Engineer: What is the starting design, and how does it sit on the DNA-binding response regulator MtrA from an Anaerolineae bacterium?

The target sequence is: MSNLTKVLLVDDDPSTRHLFEAVLEYHNIQLMIAGSESEAVECLKETSPDIIVLDIVLPGKDGYKVLKTLRATPQCQCPVIATTAYYTLDSLPEFVQRGFDGYLLKPIHPENLVQYLEGVVGG

The starting minibinder, 74 residues long, is: GKSKAEEIIELIKKIEKNGNPSEAISIVYFLFQILFKIVKEEDDEESKEAYKEAVRIYLKLVDKFKEKKEEENQ

A model of the two together, with the target as the first chain:
């Protein structure tokens, strides 16, 4: 039984958004979507998600700077995981060293998404 | 005239209905990847709905497969 009920996705890629919509709807999990740092902050004013999934390749923004902004937001008391299509094996430990609670590499496999998010929230 | 998206989702539904889950999973996965490309190129409501339905069918097949594996292990 999952304690995961609300996810905030910060990603402007329509394909990632559609994937999250379909998968989370299947599992009856609420999804909030933001396409930018400012939209994400506005969402956090209204609710506290159980987990944030942040695309580190947002237009015009450094994903690590966005993480810092989200962490400074009083409503963000949850894990924040990175997602990206652009990585090397050497860059994966850096996500955690720089403050992410985990990572999801694109392409995201629909059958693994919720189980992974649940593991981060529970663990 | 059916669209490409309609043809693909109809094929996925036939495979779900008529295939055993383990074989159907691989075929459905391949077909919804094609829908993924169509959604990226056409970005219309019909393609988006077909993609969502295809993902739902895929997840249902995966769940059925997992249930069978658990029963065999008992």
């Amino acid at each position: 039984m999952s304690n995961l009920t609300k996810v905030l996705l910060v990603d402007d890629d329509p394909s990632t958004r559609h994937l999250f919509e379909a998968v989370l709807e299947y599992h009856n999990i609420q999804l909030m979507i933001a396409g930018s740092e400012s939209e994400a902050v506005e969402c956090l004013k209204e609710t506290s998600p159980d987990i944030i999934v942040l695309d580190i390749v947002l237009p015009g923004k450094d994903g690590y700077k966005v993480l810092k902004t989200l962490r400074a937001t009083p409503q963000c008391q949850c894990p924040v995981i990175a997602t990206t299509a652009y990585y090397t094996l050497d860059s994966l430990p850096e996500f955690v060293q720089r403050g992410f609670d985990g990572y999801l590499l694109k392409p995201i496999h629909p059958e693994n998404l919720v189980q992974y998010l649940e593991g981060v929230v529970g663990g | 005239g059916k669209s490409k998206a309609e043809e693909i989702i109809e094929l996925i539904k036939k495979i779900e209905k008529n295939g055993n889950p383990s074989e159907a999973i691989s075929i459905v996965y391949f077909l919804f990847q094609i829908l993924f490309k169509i959604v990226k190129e056409e970005d219309d409501e019909e393609s988006k709905e077909a993609y969502k339905e295809a993902v739902r069918i895929y997840l249902k097949l995966v769940d059925k497969f997992k249930e069978k594996k658990e029963e065999e292990n008992q």

Analyst: All structures and outcomes here are computed predictions, with no experimental confirmation. The binder uses its second and third helices. On helix 2, Y29 hydrogen-bonds to target H109, while F32 and F36 rest against target P110 and S15, respectively. Helix 3 runs along target H18, A22, V23 and Y26 and also covers target P110 and E111. Its K52 forms a salt bridge with target E25.

Engineer: What does L59→F do in the binder's third helix?

Analyst: It is predicted to diminish binding sharply. Leucine nestles among target V23, Y26, P110 and E111, whereas with phenylalanine the binder cannot be placed reliably. The rigid ring may be too bulky for that space.

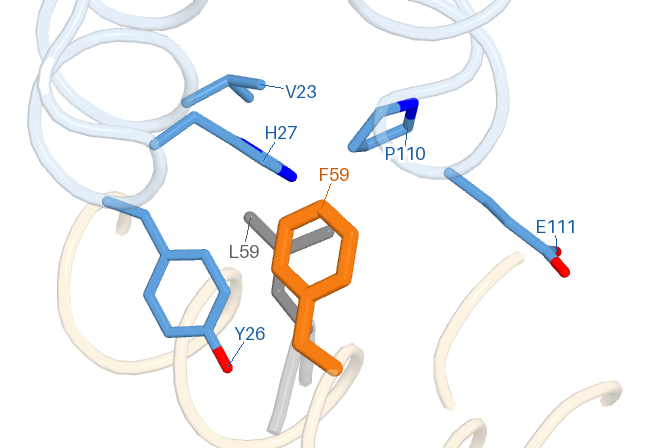
Binder L59→F near target V23, Y26, P110 and E111, with the old side chain gray, the new one orange and target residues blue. The close-ups each come from a single predicted structure, whose polar contacts are dashed; the text goes by what most predictions agree on, which may be fewer bonds.

Engineer: And L59→K?

Analyst: Predicted binding again diminishes greatly. No dependable bound arrangement emerges, but burying a charge against target V23 and P110 would plausibly be costly, even with acidic E111 nearby. The starting design remains the current lead.

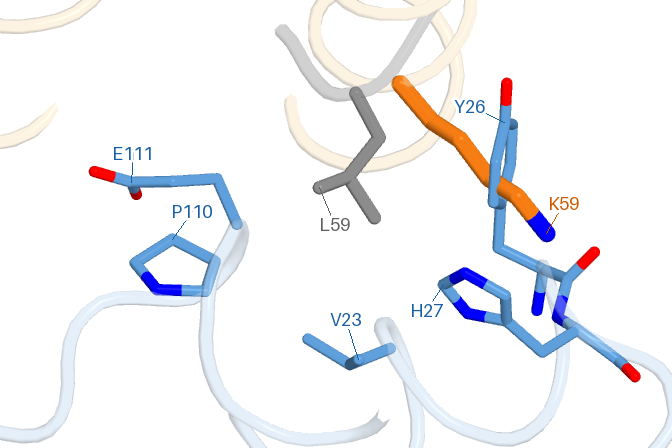
Binder L59→K, overlaid on the earlier pose, near target V23, Y26, P110 and E111.

Engineer: What about F36→Y on helix 2?

Analyst: That is predicted to boost binding, and it enters the current lead. Tyrosine keeps the ring against target S15 and adds hydrogen bonds to target D13 and the S15 backbone, suggesting that a hydroxyl suits this polar patch. Binder V39 also settles against target P14 and S15, and binder Y29 against target H109, although binder K52 loses its bridge to target E25.

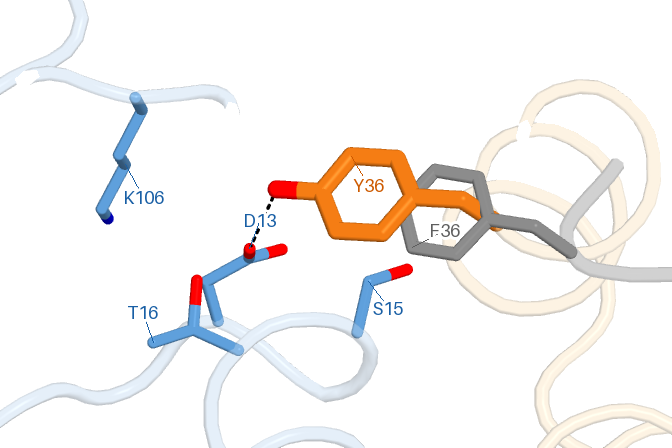
Binder F36→Y near target D13, S15, T16 and K106.

Engineer: How does K40→F fare, a turn further along?

Analyst: It is predicted to diminish binding. Lysine has a salt bridge to target D13 and a backbone hydrogen bond with target S15. Phenylalanine trades both for contact with target P14, and binder D43 loses its hydrogen bond to target H18. The ring apparently makes a poor replacement for a polar group here.

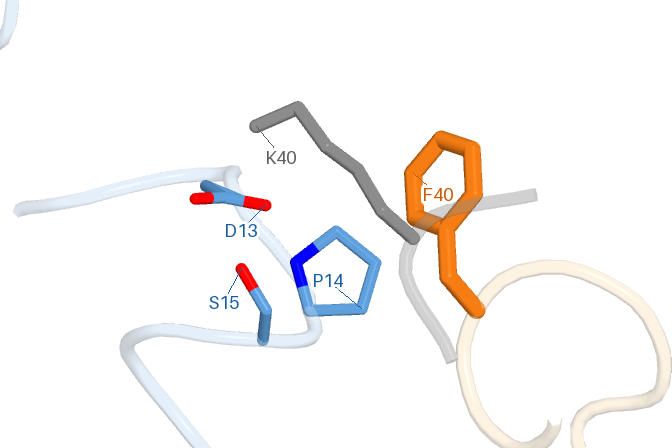
Binder K40→F near target D13, P14 and S15.

Engineer: What happens with Y51→L on helix 3?

Analyst: Predicted binding gets a boost, so the current lead now carries Y36 and L51. Tyrosine lies against target H18 and L19, while the smaller leucine meets target S15. Target L19 gains contact with binder Y36 and loses it with binder V55. Removing the large ring may let the neighboring side chains fit together better.

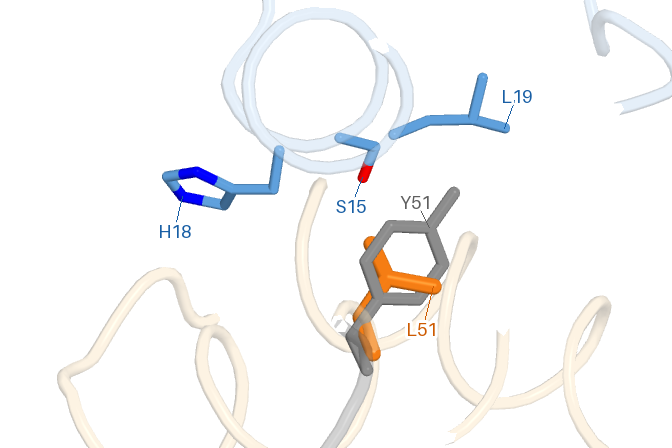
Binder Y51→L near target S15, H18 and L19.

Engineer: And V39→Q on helix 2?

Analyst: This substitution is predicted to diminish binding. Glutamine keeps valine's contacts with target P14 and S15 and extends to target H18, which loses its hydrogen bond with binder D43. The longer polar side chain may crowd that corner, so reaching more of the target need not help.

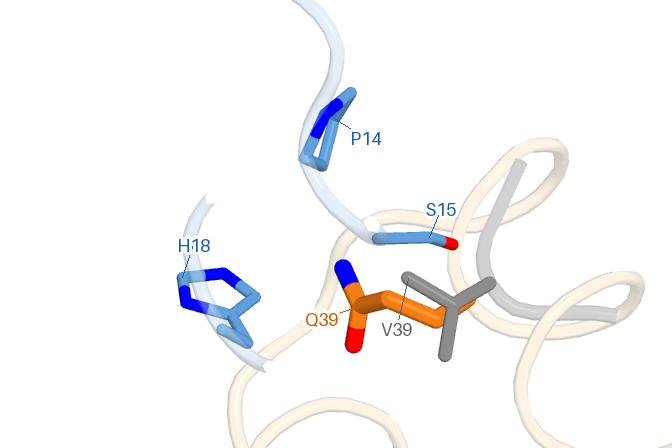
Binder V39→Q near target P14, S15 and H18.

Engineer: What does D43→I do in the loop between these helices?

Analyst: It diminishes predicted binding. Both side chains touch target P14, but only aspartate can hydrogen-bond to target H18. Isoleucine seems to offer nothing in return for that polar interaction.

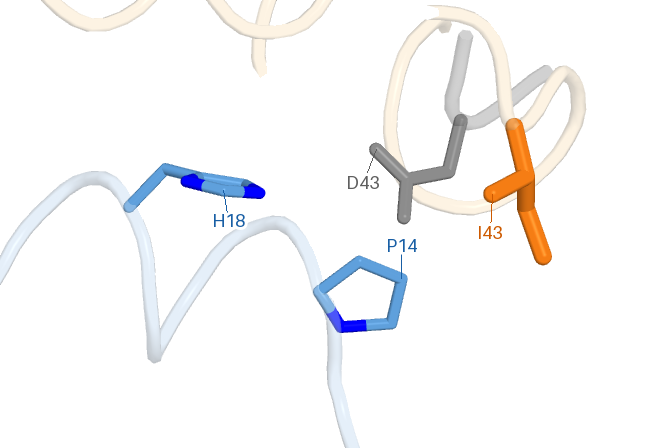
Binder D43→I near target P14 and H18.

Engineer: How about F32→N on helix 2?

Analyst: Binding is predicted to diminish steeply. Phenylalanine lies against target P110, as aromatic rings often do with proline, while the small, polar asparagine finds no lasting partner. Binder V55 also leaves target P110, and binder K52 leaves target H18 and its salt bridge, now with target E21. The ring probably helps seat both helices.

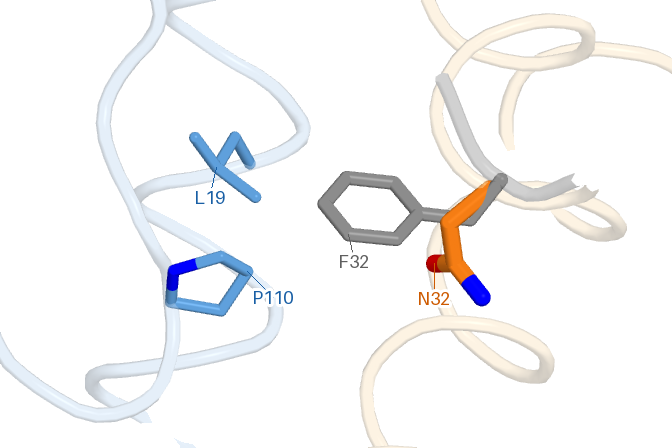
Binder F32→N near target L19 and P110.

Engineer: And next door, Q33→E?

Analyst: That too is predicted to diminish binding greatly. Glutamine touches target P107, and glutamate holds no consistent contact. Binder F32 and V55 pick up target L19 and V23, respectively, but V55 parts from target P110 and binder K60 from target Y26. Since the side chain's size hardly changes, the new charge or the lost amide is the likely cause.

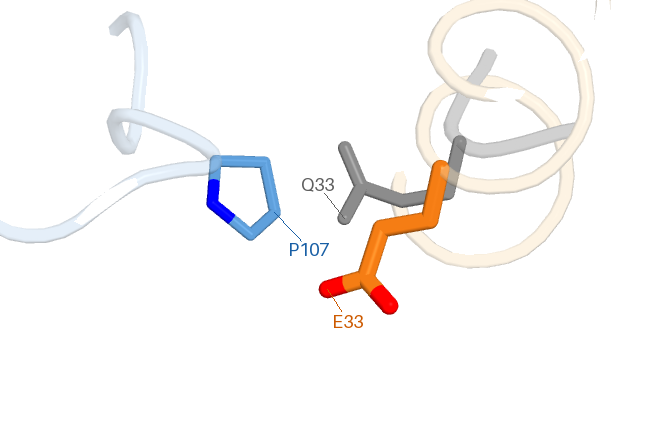
Binder Q33→E near target P107.

Engineer: What comes of the trial with D43→Y in the loop?

Analyst: Tyrosine is predicted to diminish binding. Like isoleucine, it retains contact with target P14 without the hydrogen bond to target H18. Despite tyrosine's hydroxyl, the short, charged aspartate appears to suit this loop better.

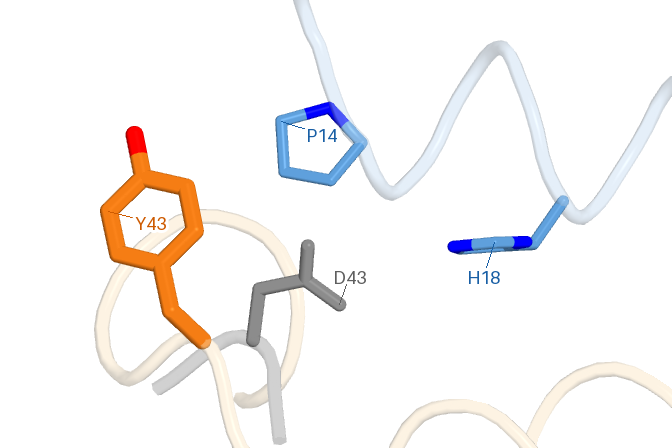
Binder D43→Y near target P14 and H18.

Engineer: What does L59→F do now that Y36 and L51 are present?

Analyst: It is still predicted to diminish binding severely. Leucine's fit among target V23, Y26, P110 and E111 again gives way to an uncertain placement of the binder. The changes elsewhere apparently make no room for a ring here.

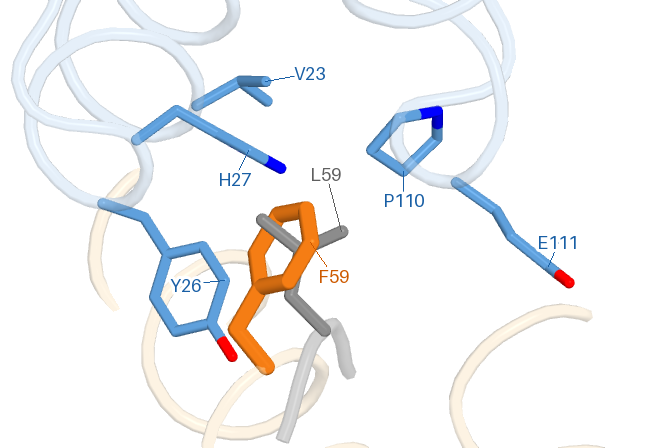
Binder L59→F near target V23, Y26, H27, P110 and E111.

Engineer: And K48→A on helix 3?

Analyst: This is predicted to boost binding, and A48 joins Y36 and L51 in the current lead. Both lysine and alanine touch target H18, so the contacts do not explain the gain. Alanine's preference for helices, or the removal of a flexible charged chain, might contribute.

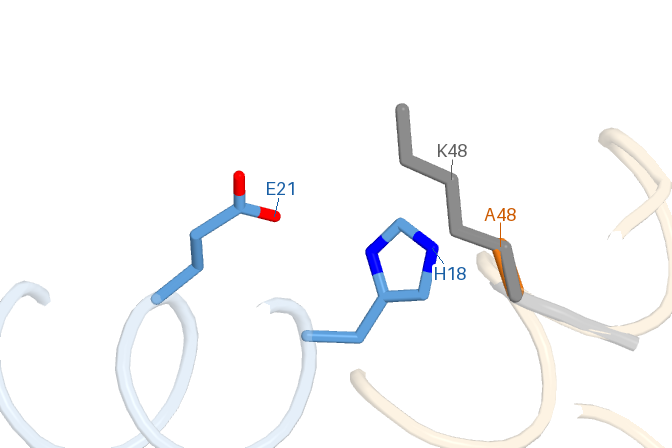
Binder K48→A near target H18 and E21.

Engineer: What about the binder's E23→D on helix 2?

Analyst: Predicted binding is essentially unchanged. Neither acidic side chain engages the target consistently, which fits the lack of effect. The current lead keeps glutamate.

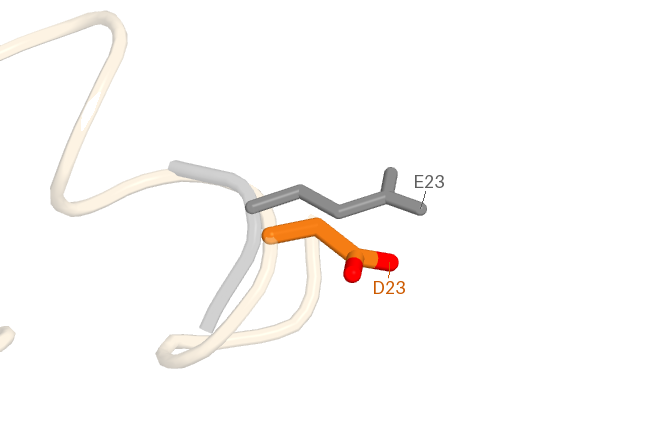
Binder E23→D, with no target residue close enough to draw.

Engineer: How does V39→A turn out?

Analyst: It leaves predicted binding about level, so valine stays. Where valine rests on target P14 and S15, alanine only grazes them and target H18. Binder K40 now touches target D13 without a salt bridge, and binder D43 loses its hydrogen bond to target H18. Binder V55 leaves target P110, while binder F32 gains target L19. Losing the D43 hydrogen bond is therefore not always costly, and it may not fully explain the earlier setbacks.

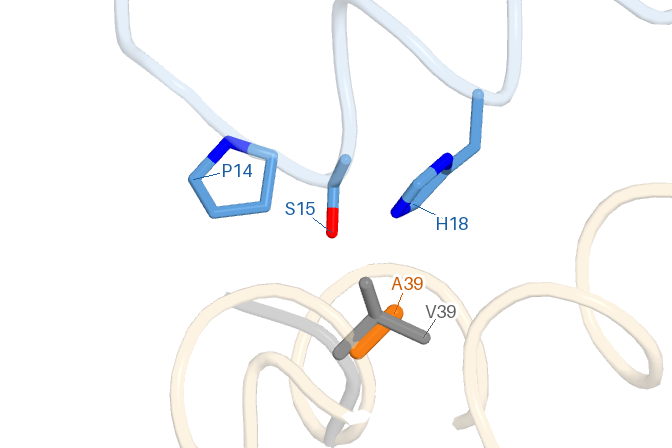
Binder V39→A near target P14, S15 and H18.

Engineer: What follows from K52→L on helix 3?

Analyst: It is predicted to diminish binding sharply. Leucine still touches target H18 and A22, but merely lies against target E21, where lysine forms a salt bridge. Binder K40's bridge to target D13 also becomes a simple contact, and binder K60 leaves target Y26. A positive charge seems important beside this acidic stretch of the target helix.

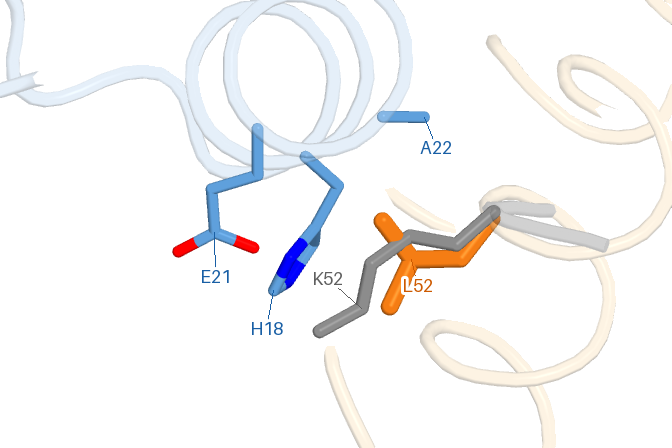
Binder K52→L near target H18, E21 and A22.

Engineer: And the charge reversal K40→E?

Analyst: Binding is predicted to stay about the same, and lysine is retained. Glutamate replaces the salt bridge with a like charge near target D13, yet keeps the backbone hydrogen bond with target S15. Phenylalanine loses that bond and fares worse, so the bond, or polarity generally, may matter more than the sign of the charge.

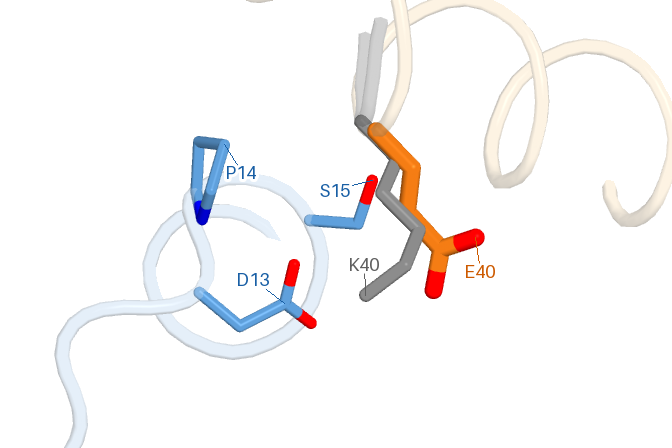
Binder K40→E near target D13, P14 and S15.

Engineer: Which design comes out best overall?

Analyst: The one carrying F36→Y/K48→A/Y51→L. Together these substitutions are predicted to boost binding greatly over the start, and the interface is modelled with confidence.

Its sequence is: GKSKAEEIIELIKKIEKNGNPSEAISIVYFLFQILYKIVKEEDDEESAEALKEAVRIYLKLVDKFKEKKEEENQ

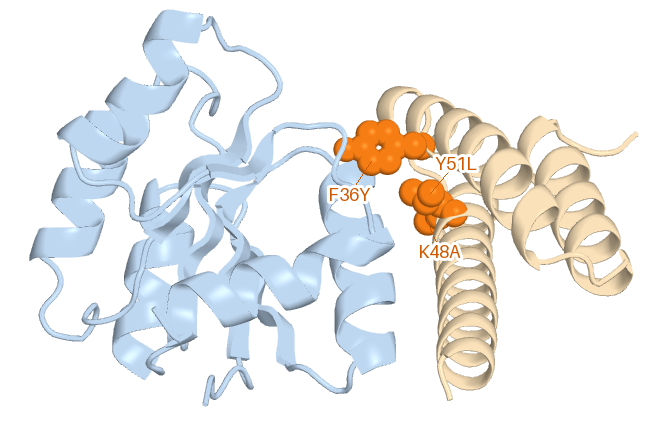
The final complex, with the target pale blue, the binder pale orange and the F36→Y/K48→A/Y51→L side chains as orange spheres.

Engineer: So what does this target want from a binder?

Analyst: The predictions favor a closely fitted hydrophobic center, with binder L59 among target V23, Y26, P110 and E111, and the ring of binder F32 on target P110. Around it they favor neutral glutamine at binder position 33, a positive charge at 52 facing target E21, and tyrosine at 36, which in the final design hydrogen-bonds to target T16 and the S15 backbone. Binder Y29, Y58 and D63 add hydrogen bonds to target H109, E111 and Y26, respectively, though no trial tests them.

Near target P14, S15 and H18, the preference is for modest size and well-placed polarity: valine or alanine at binder position 39, a polar side chain of either charge at 40, aspartate at 43, alanine at 48 and leucine at 51. The predictions argue against glutamine at 39, phenylalanine at 40 and bulky replacements at 43. They weigh most heavily against phenylalanine or lysine at 59, asparagine at 32, glutamate at 33 and leucine at 52.